The target is a TRASH domain-containing protein from Lachnospiraceae, and the binder is a nanobody.

Target sequence: MKEAHCKHCGKRIYNDEIALNIKIFGKQVGYIRCYDCLSEFLGCKSDKLRKTSLFYKNTGCSIFQVKYTYEGEPNE

Starting nanobody, the first reference, with each chain numbered sequentially from its first residue: EVQLVESGGGVVQPGGSLRLSCVASRITYKLNAMAWYRQTPGNQRDWLATIGKRGRTRYADSVKGRFTVSRDNAKNTVYLQMNSLRPEDTALYYCRDILDDYWGQGTLVTVSS

All structures and binding effects described here are computed predictions, not experimental findings.

The first candidate carries Arg58Tyr + Leu99Ile, in CDR2 and CDR3. The pair is strongly disfavored by the calculation. In the reference, binder Arg58 lies against target Phe25, Tyr31 and Phe41 and hydrogen-bonds to the backbone of Tyr31, while binder Leu99 rests on target Cys44 and Lys48. The model cannot place the new interface with confidence, so the contacts don't explain the result, and neither edit can be blamed alone. The reference is unchanged.

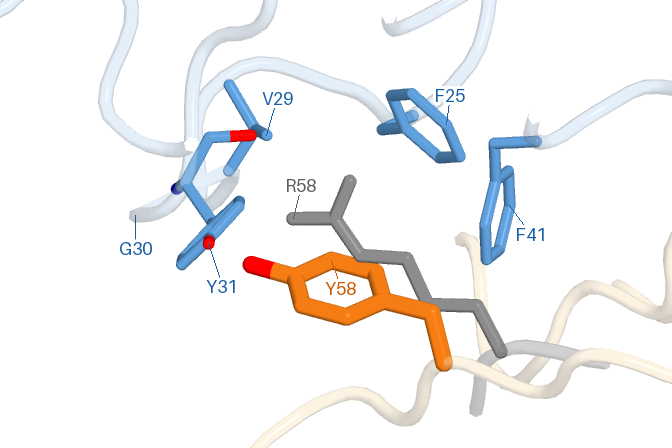
Arg58Tyr in close-up, with the old side chain gray, the new one orange, and target Phe25, Val29, Gly30, Tyr31 and Phe41 blue. The close-ups each come from a single predicted structure, whose polar contacts are dashed; only those that persist from model to model count as bonds in the text.

Next, Arg58Met is tested by itself in CDR2. This edit is predicted to be beneficial. Met58 keeps the contacts with target Phe25 and Phe41 but gives up Tyr31, including the hydrogen bond to its backbone. Methionine is flexible and nonpolar, which probably suits a surface formed by two phenylalanines better than a charged side chain does. Arg58Met is carried forward into the reference.

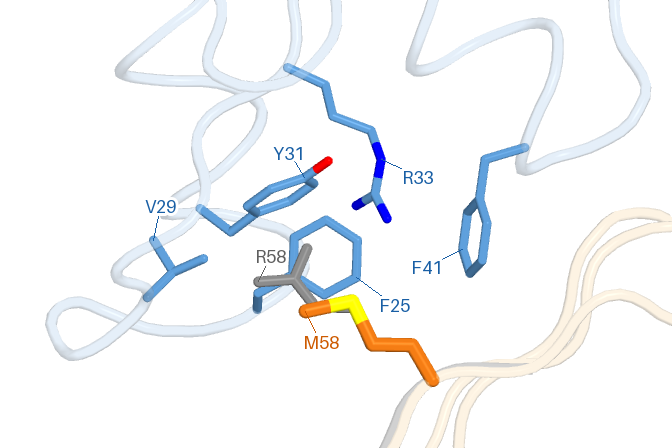
Arg58Met in close-up, with target Phe25, Val29, Tyr31, Arg33 and Phe41.

The next candidate combines Gly52Leu in CDR2 with Asp101Tyr in CDR3. Together they are predicted to be strongly deleterious. Binder Gly52 has only light contact with target Phe41 and Leu42, whereas binder Asp101 hydrogen-bonds to target Tyr56 and rests against it. No reliable placement emerges for the variant, so what replaces these contacts is unknown, and the two effects cannot be separated here. The reference stays as it was.

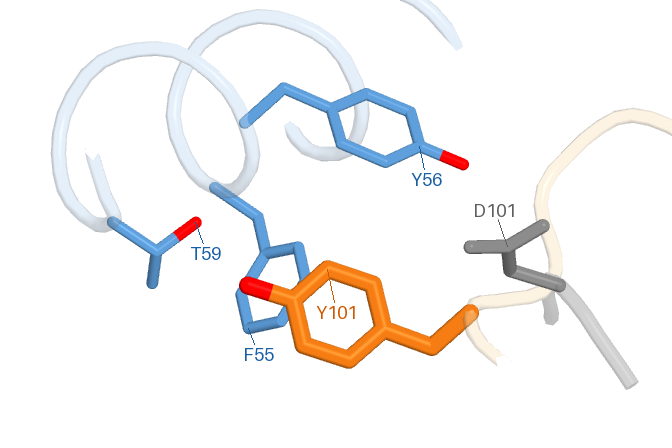
Asp101Tyr laid onto the earlier design's pose, with target Phe55, Tyr56 and Thr59.

Arg96Leu, in CDR3, is a single edit. The calculation strongly disfavors it. Binder Arg96 hydrogen-bonds to the backbone of target Lys23 and to target Tyr56, although its positive charge also sits close to that of Lys23. Leu96 finds no lasting partner on the target. Nearby, binder Tyr37 shifts its hydrogen bond from the backbone of target Ile24 to that of Lys23, and binder Trp47 and Thr50 gain hydrogen bonds to the backbone of Ile24. Those gains evidently don't rescue the prediction; a bulky nonpolar side chain left without a partner may be part of the cost. The edit is not kept.

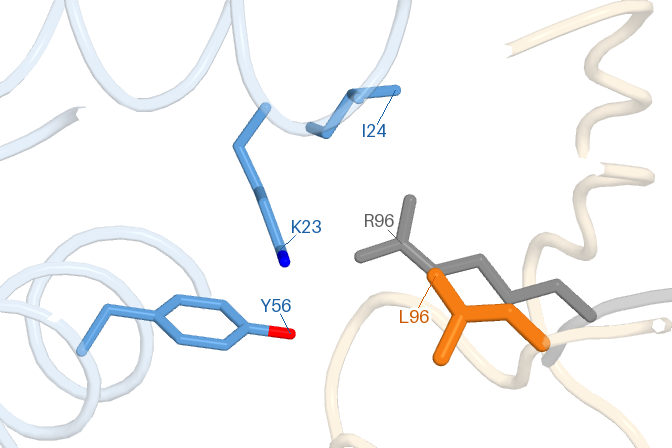
Arg96Leu in close-up, with target Lys23, Ile24 and Tyr56.

Position 58 returns with Met58Tyr, now alone. It is predicted to be strongly deleterious. Binder Met58 lies against target Phe25 and Phe41; for Tyr58 the model offers no trustworthy arrangement. Tyrosine is aromatic, but it is also bulkier and more rigid than methionine, and that may be why it fits poorly between these neighbors. Methionine remains in the reference.

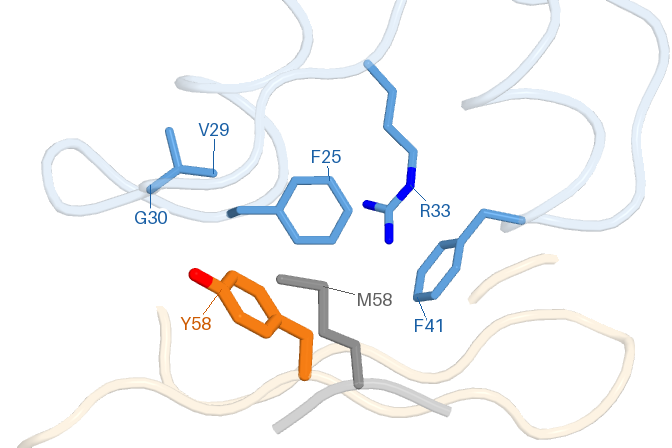
Met58Tyr in close-up, with target Phe25, Val29, Gly30, Arg33 and Phe41.

In CDR2, Gly52Val replaces a residue that has no side chain beyond hydrogen. The calculation strongly disfavors this edit. Gly52 makes only slight contact with target Phe41 and Leu42, and the model does not settle on a dependable pose for Val52. One plausible reading is that there is little room here for added bulk. Glycine stays.

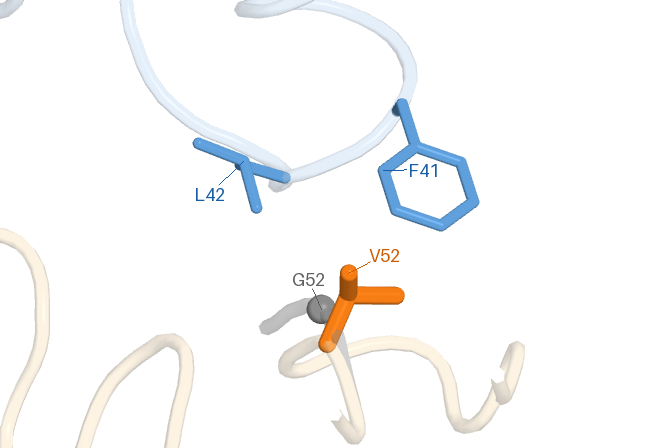
Gly52Val in close-up, with target Phe41 and Leu42.

Asp101Gly removes the side chain at a CDR3 contact. Strongly deleterious is the prediction. Binder Asp101 both hydrogen-bonds to target Tyr56 and rests against it, while Gly101 merely grazes that residue. Binder Arg96 also loses its hydrogen bond to the backbone of target Lys23. Losing the polar aspartate side chain likely accounts for at least part of the penalty. Asp101 is retained.

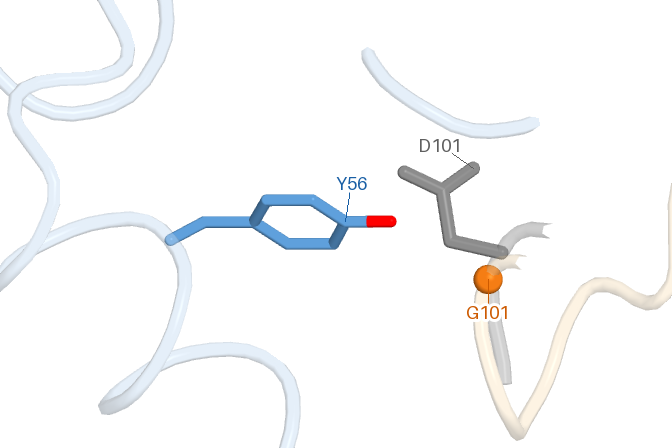
Asp101Gly in close-up, with target Tyr56.

Gly52Ala + Leu99Ile pairs two small changes in size or shape, one in CDR2 and one in CDR3. The calculation strongly disfavors the pair. Gly52 has slight contact with target Phe41 and Leu42, and binder Leu99 rests on target Cys44 and Lys48. The variant's interface is too uncertain to read, so its contacts cannot show which edit matters more. The reference does not change.

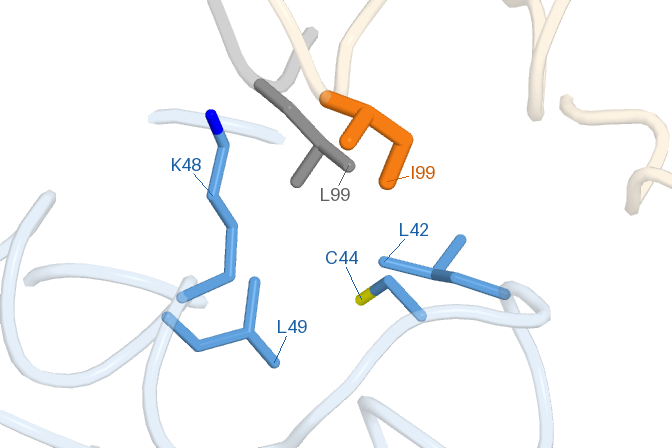
Leu99Ile in close-up, with target Leu42, Cys44, Lys48 and Leu49.

Tyr29Ser + Arg56Lys joins an edit in CDR1 to one in CDR2. The combination is favored by the calculation. Position 29 has no stable contact with the target either before or after. At position 56, arginine and lysine both lie along target Phe41, and both carry a positive charge. The contacts therefore look almost the same and don't explain the gain, nor can it be assigned to either edit. Both join Arg58Met in the reference.

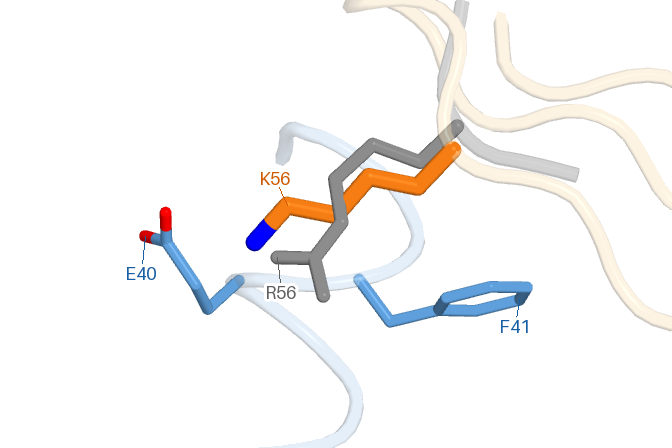
Arg56Lys in close-up, with target Glu40 and Phe41.

Ala33Phe + Arg96Tyr adds an aromatic residue in CDR1 and another in CDR3. This candidate is predicted to be strongly deleterious. Binder Ala33 touches target Leu42; Phe33 reaches Ile24, Leu42, Cys44 and Leu49. Tyr96 keeps a hydrogen bond to target Tyr56 and lies against Lys23, but Arg96's bond to the Lys23 backbone is gone. Elsewhere, binder Thr50 and Met58 both lose contact with target Phe41. The larger side chains may be disturbing their neighbors, though the pair does not show which is responsible. Neither edit is adopted.

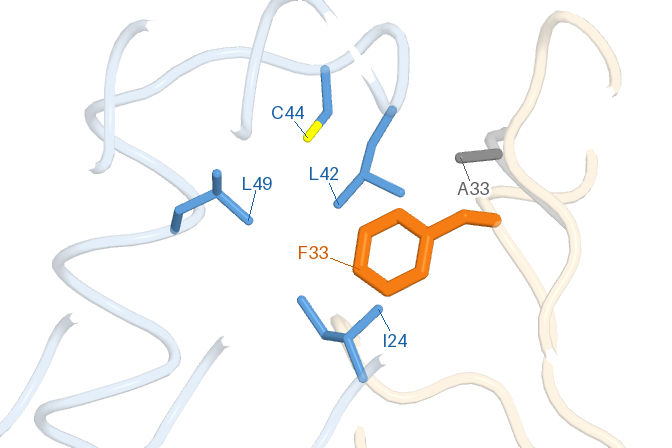
Ala33Phe in close-up, with target Ile24, Leu42, Cys44 and Leu49.

Gly52Leu now appears without a partner. By itself it is strongly disfavored. The light contact of Gly52 with target Phe41 and Leu42 gives way to an interface the model cannot resolve. As with valine, the likeliest simple explanation is the size of the side chain. The reference keeps Gly52.

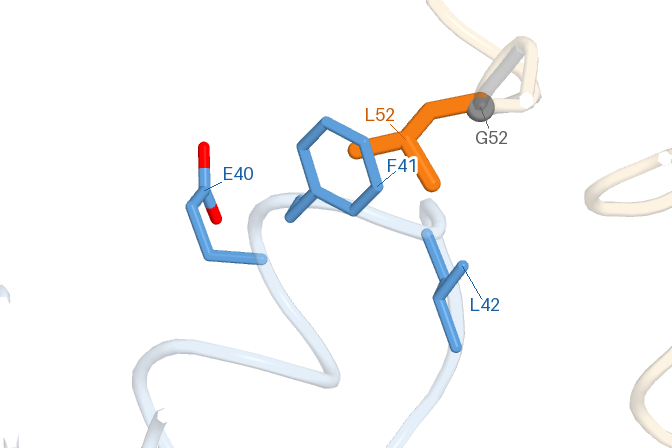
Gly52Leu laid onto the earlier design's pose, with target Glu40, Phe41 and Leu42.

Arg96Leu + Asp101Tyr changes two CDR3 residues that both hydrogen-bond to target Tyr56. The pair is predicted to be strongly deleterious. Leu96 again has no steady partner, and Tyr101 lies against target Lys23 and Tyr56 without the hydrogen bond that Asp101 made. Aromatic contact does not appear to make up for the lost polar interactions. Both original residues stay.

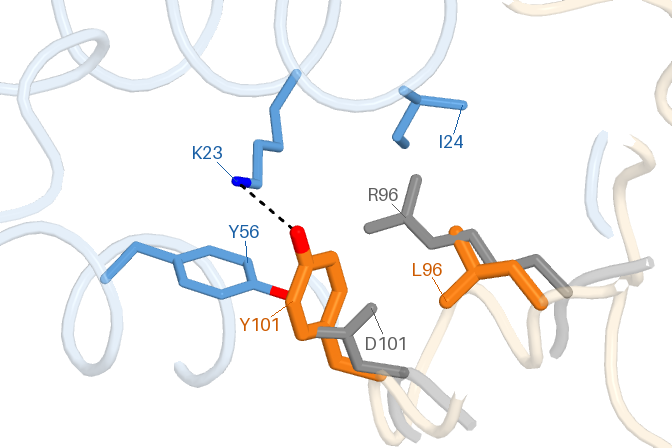
Arg96Leu and Asp101Tyr in close-up, with target Lys23, Ile24 and Tyr56.

Lys53Gln + Leu99Phe spans CDR2 and CDR3. The calculation disfavors it, plainly but less severely than many of the others. Gln53 preserves the backbone-to-backbone hydrogen bond with target Leu42 and the contact with Gly43. Phe99 touches more of the target than Leu99 does, reaching Cys44, Lys48, Leu49 and Thr52. Yet binder Asp100 loses its salt bridge with target Lys48, and Arg96 its hydrogen bond to Tyr56. Loss of that charge pairing may outweigh the added nonpolar contact. The reference stands.

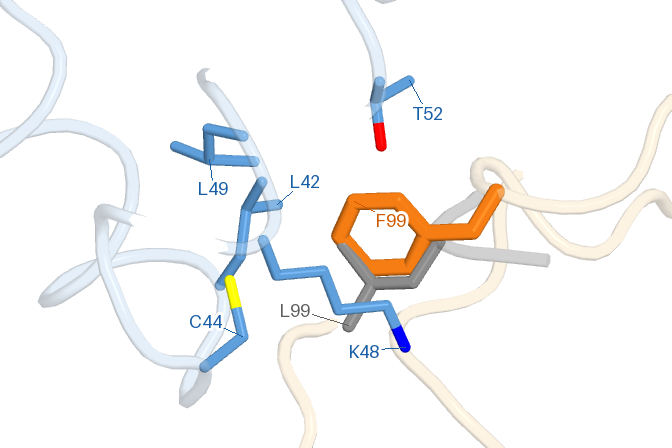
Leu99Phe in close-up, with target Leu42, Cys44, Lys48, Leu49 and Thr52.

Lys53Pro tests the same CDR2 position alone. It is predicted to be strongly deleterious. Lys53 pairs backbone to backbone with target Leu42 and rests on Gly43, and no credible placement is found for Pro53. Proline's ring restricts the backbone, a probable handicap where the backbone itself makes the contact. Lysine is kept.

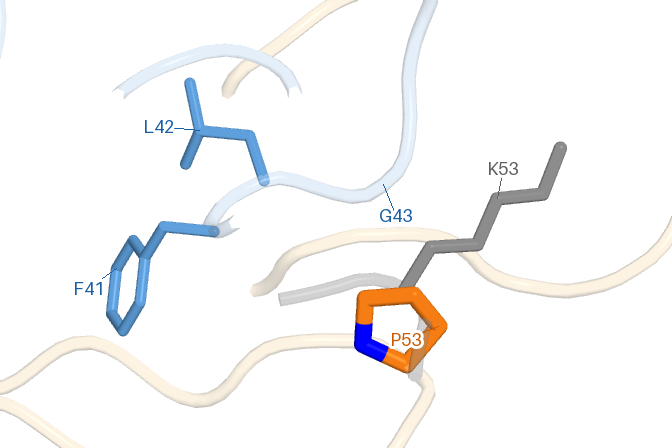
Lys53Pro in close-up, with target Phe41, Leu42 and Gly43.

Gly52Glu + Thr57Leu alters two CDR2 residues. Strongly disfavored is the verdict of the calculation. Glu52 makes fuller contact with target Phe41 and Leu42 than glycine does, while position 57 only brushes Phe41 in either form. Meanwhile, binder Lys53 loses both its backbone pairing with Leu42 and its contact with Gly43, and Arg96 loses its hydrogen bond to Tyr56. Bulk at position 52 may be disrupting its neighbor, although Thr57Leu could contribute. Neither edit is carried forward.

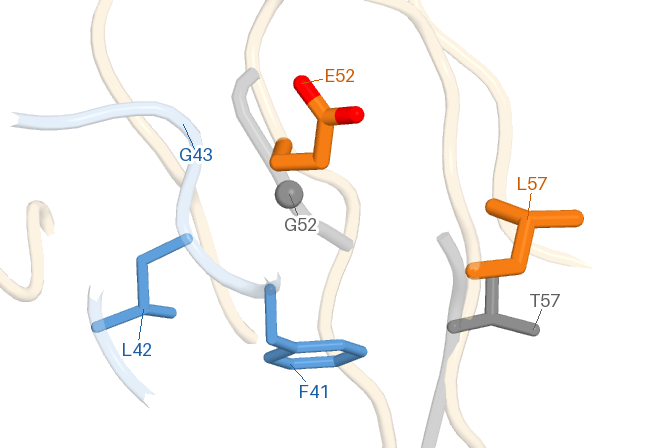
Gly52Glu and Thr57Leu in close-up, with target Phe41, Leu42 and Gly43.

Arg96Ala + Ile98Val trims two CDR3 side chains. Together they are predicted to be beneficial. Ala96 gives up the hydrogen bonds of Arg96 and has no steady target contact. Val98 leaves target Ile24 for Lys23 and Tyr56, and its backbone hydrogen-bonds to Tyr56. Binder Leu99 trades Cys44 for Leu42 and Leu49, and its backbone gains a hydrogen bond to Thr52. Smaller side chains may let the loop settle closer to the target, but the pair does not reveal which edit matters. Both enter the reference.

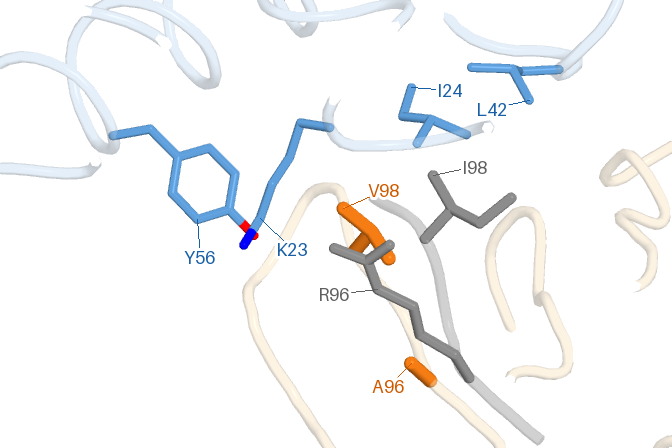
Arg96Ala and Ile98Val in close-up, with target Lys23, Ile24, Leu42 and Tyr56.

That reference is the best design overall, with Tyr29Ser, Arg56Lys, Arg58Met, Arg96Ala and Ile98Val, and it is predicted to bind far better than the starting nanobody.

Final nanobody: EVQLVESGGGVVQPGGSLRLSCVASRITSKLNAMAWYRQTPGNQRDWLATIGKRGKTMYADSVKGRFTVSRDNAKNTVYLQMNSLRPEDTALYYCADVLDDYWGQGTLVTVSS

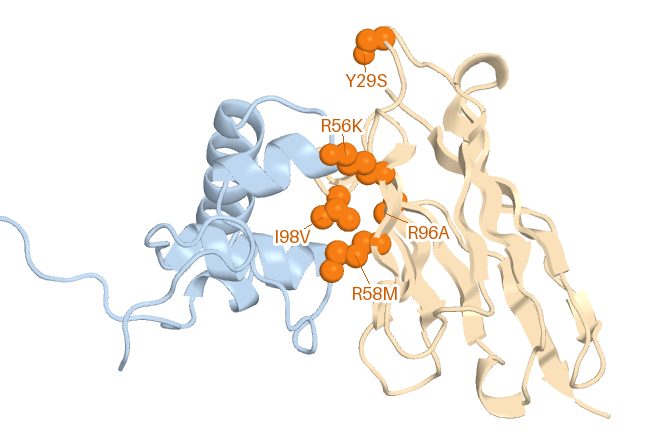
The whole final complex, with the target pale blue, the binder pale orange, and the side chains that differ from the start shown as orange spheres.

For this target, the predictions favor a binder that covers the nonpolar patch around Phe25, Phe41 and Leu42 without crowding it. Position 58 wants a flexible nonpolar side chain: methionine beats arginine, and tyrosine fails against methionine. Position 52 wants glycine, since every larger residue tried there fares badly, though alanine and glutamate were tested only alongside other edits. Position 53 needs a backbone free to pair with Leu42, so proline is best avoided. A positive charge at 56 is compatible with Phe41, but the separate value of lysine is unproven.

In CDR3, Asp101 should stay to engage Tyr56; glycine fails alone, and tyrosine fails in both pairings. Asp100 offers a negative charge to Lys48. Leucine suits position 99 best so far, although isoleucine and phenylalanine were never tested alone. At 96, leucine is a poor choice, while alanine is acceptable together with valine at 98. Small Ala33 fits against Leu42, and phenylalanine there remains doubtful, having been tried only with Arg96Tyr. The broader lesson is that more contact is not always better: large side chains that add contacts can cost a neighbor its own.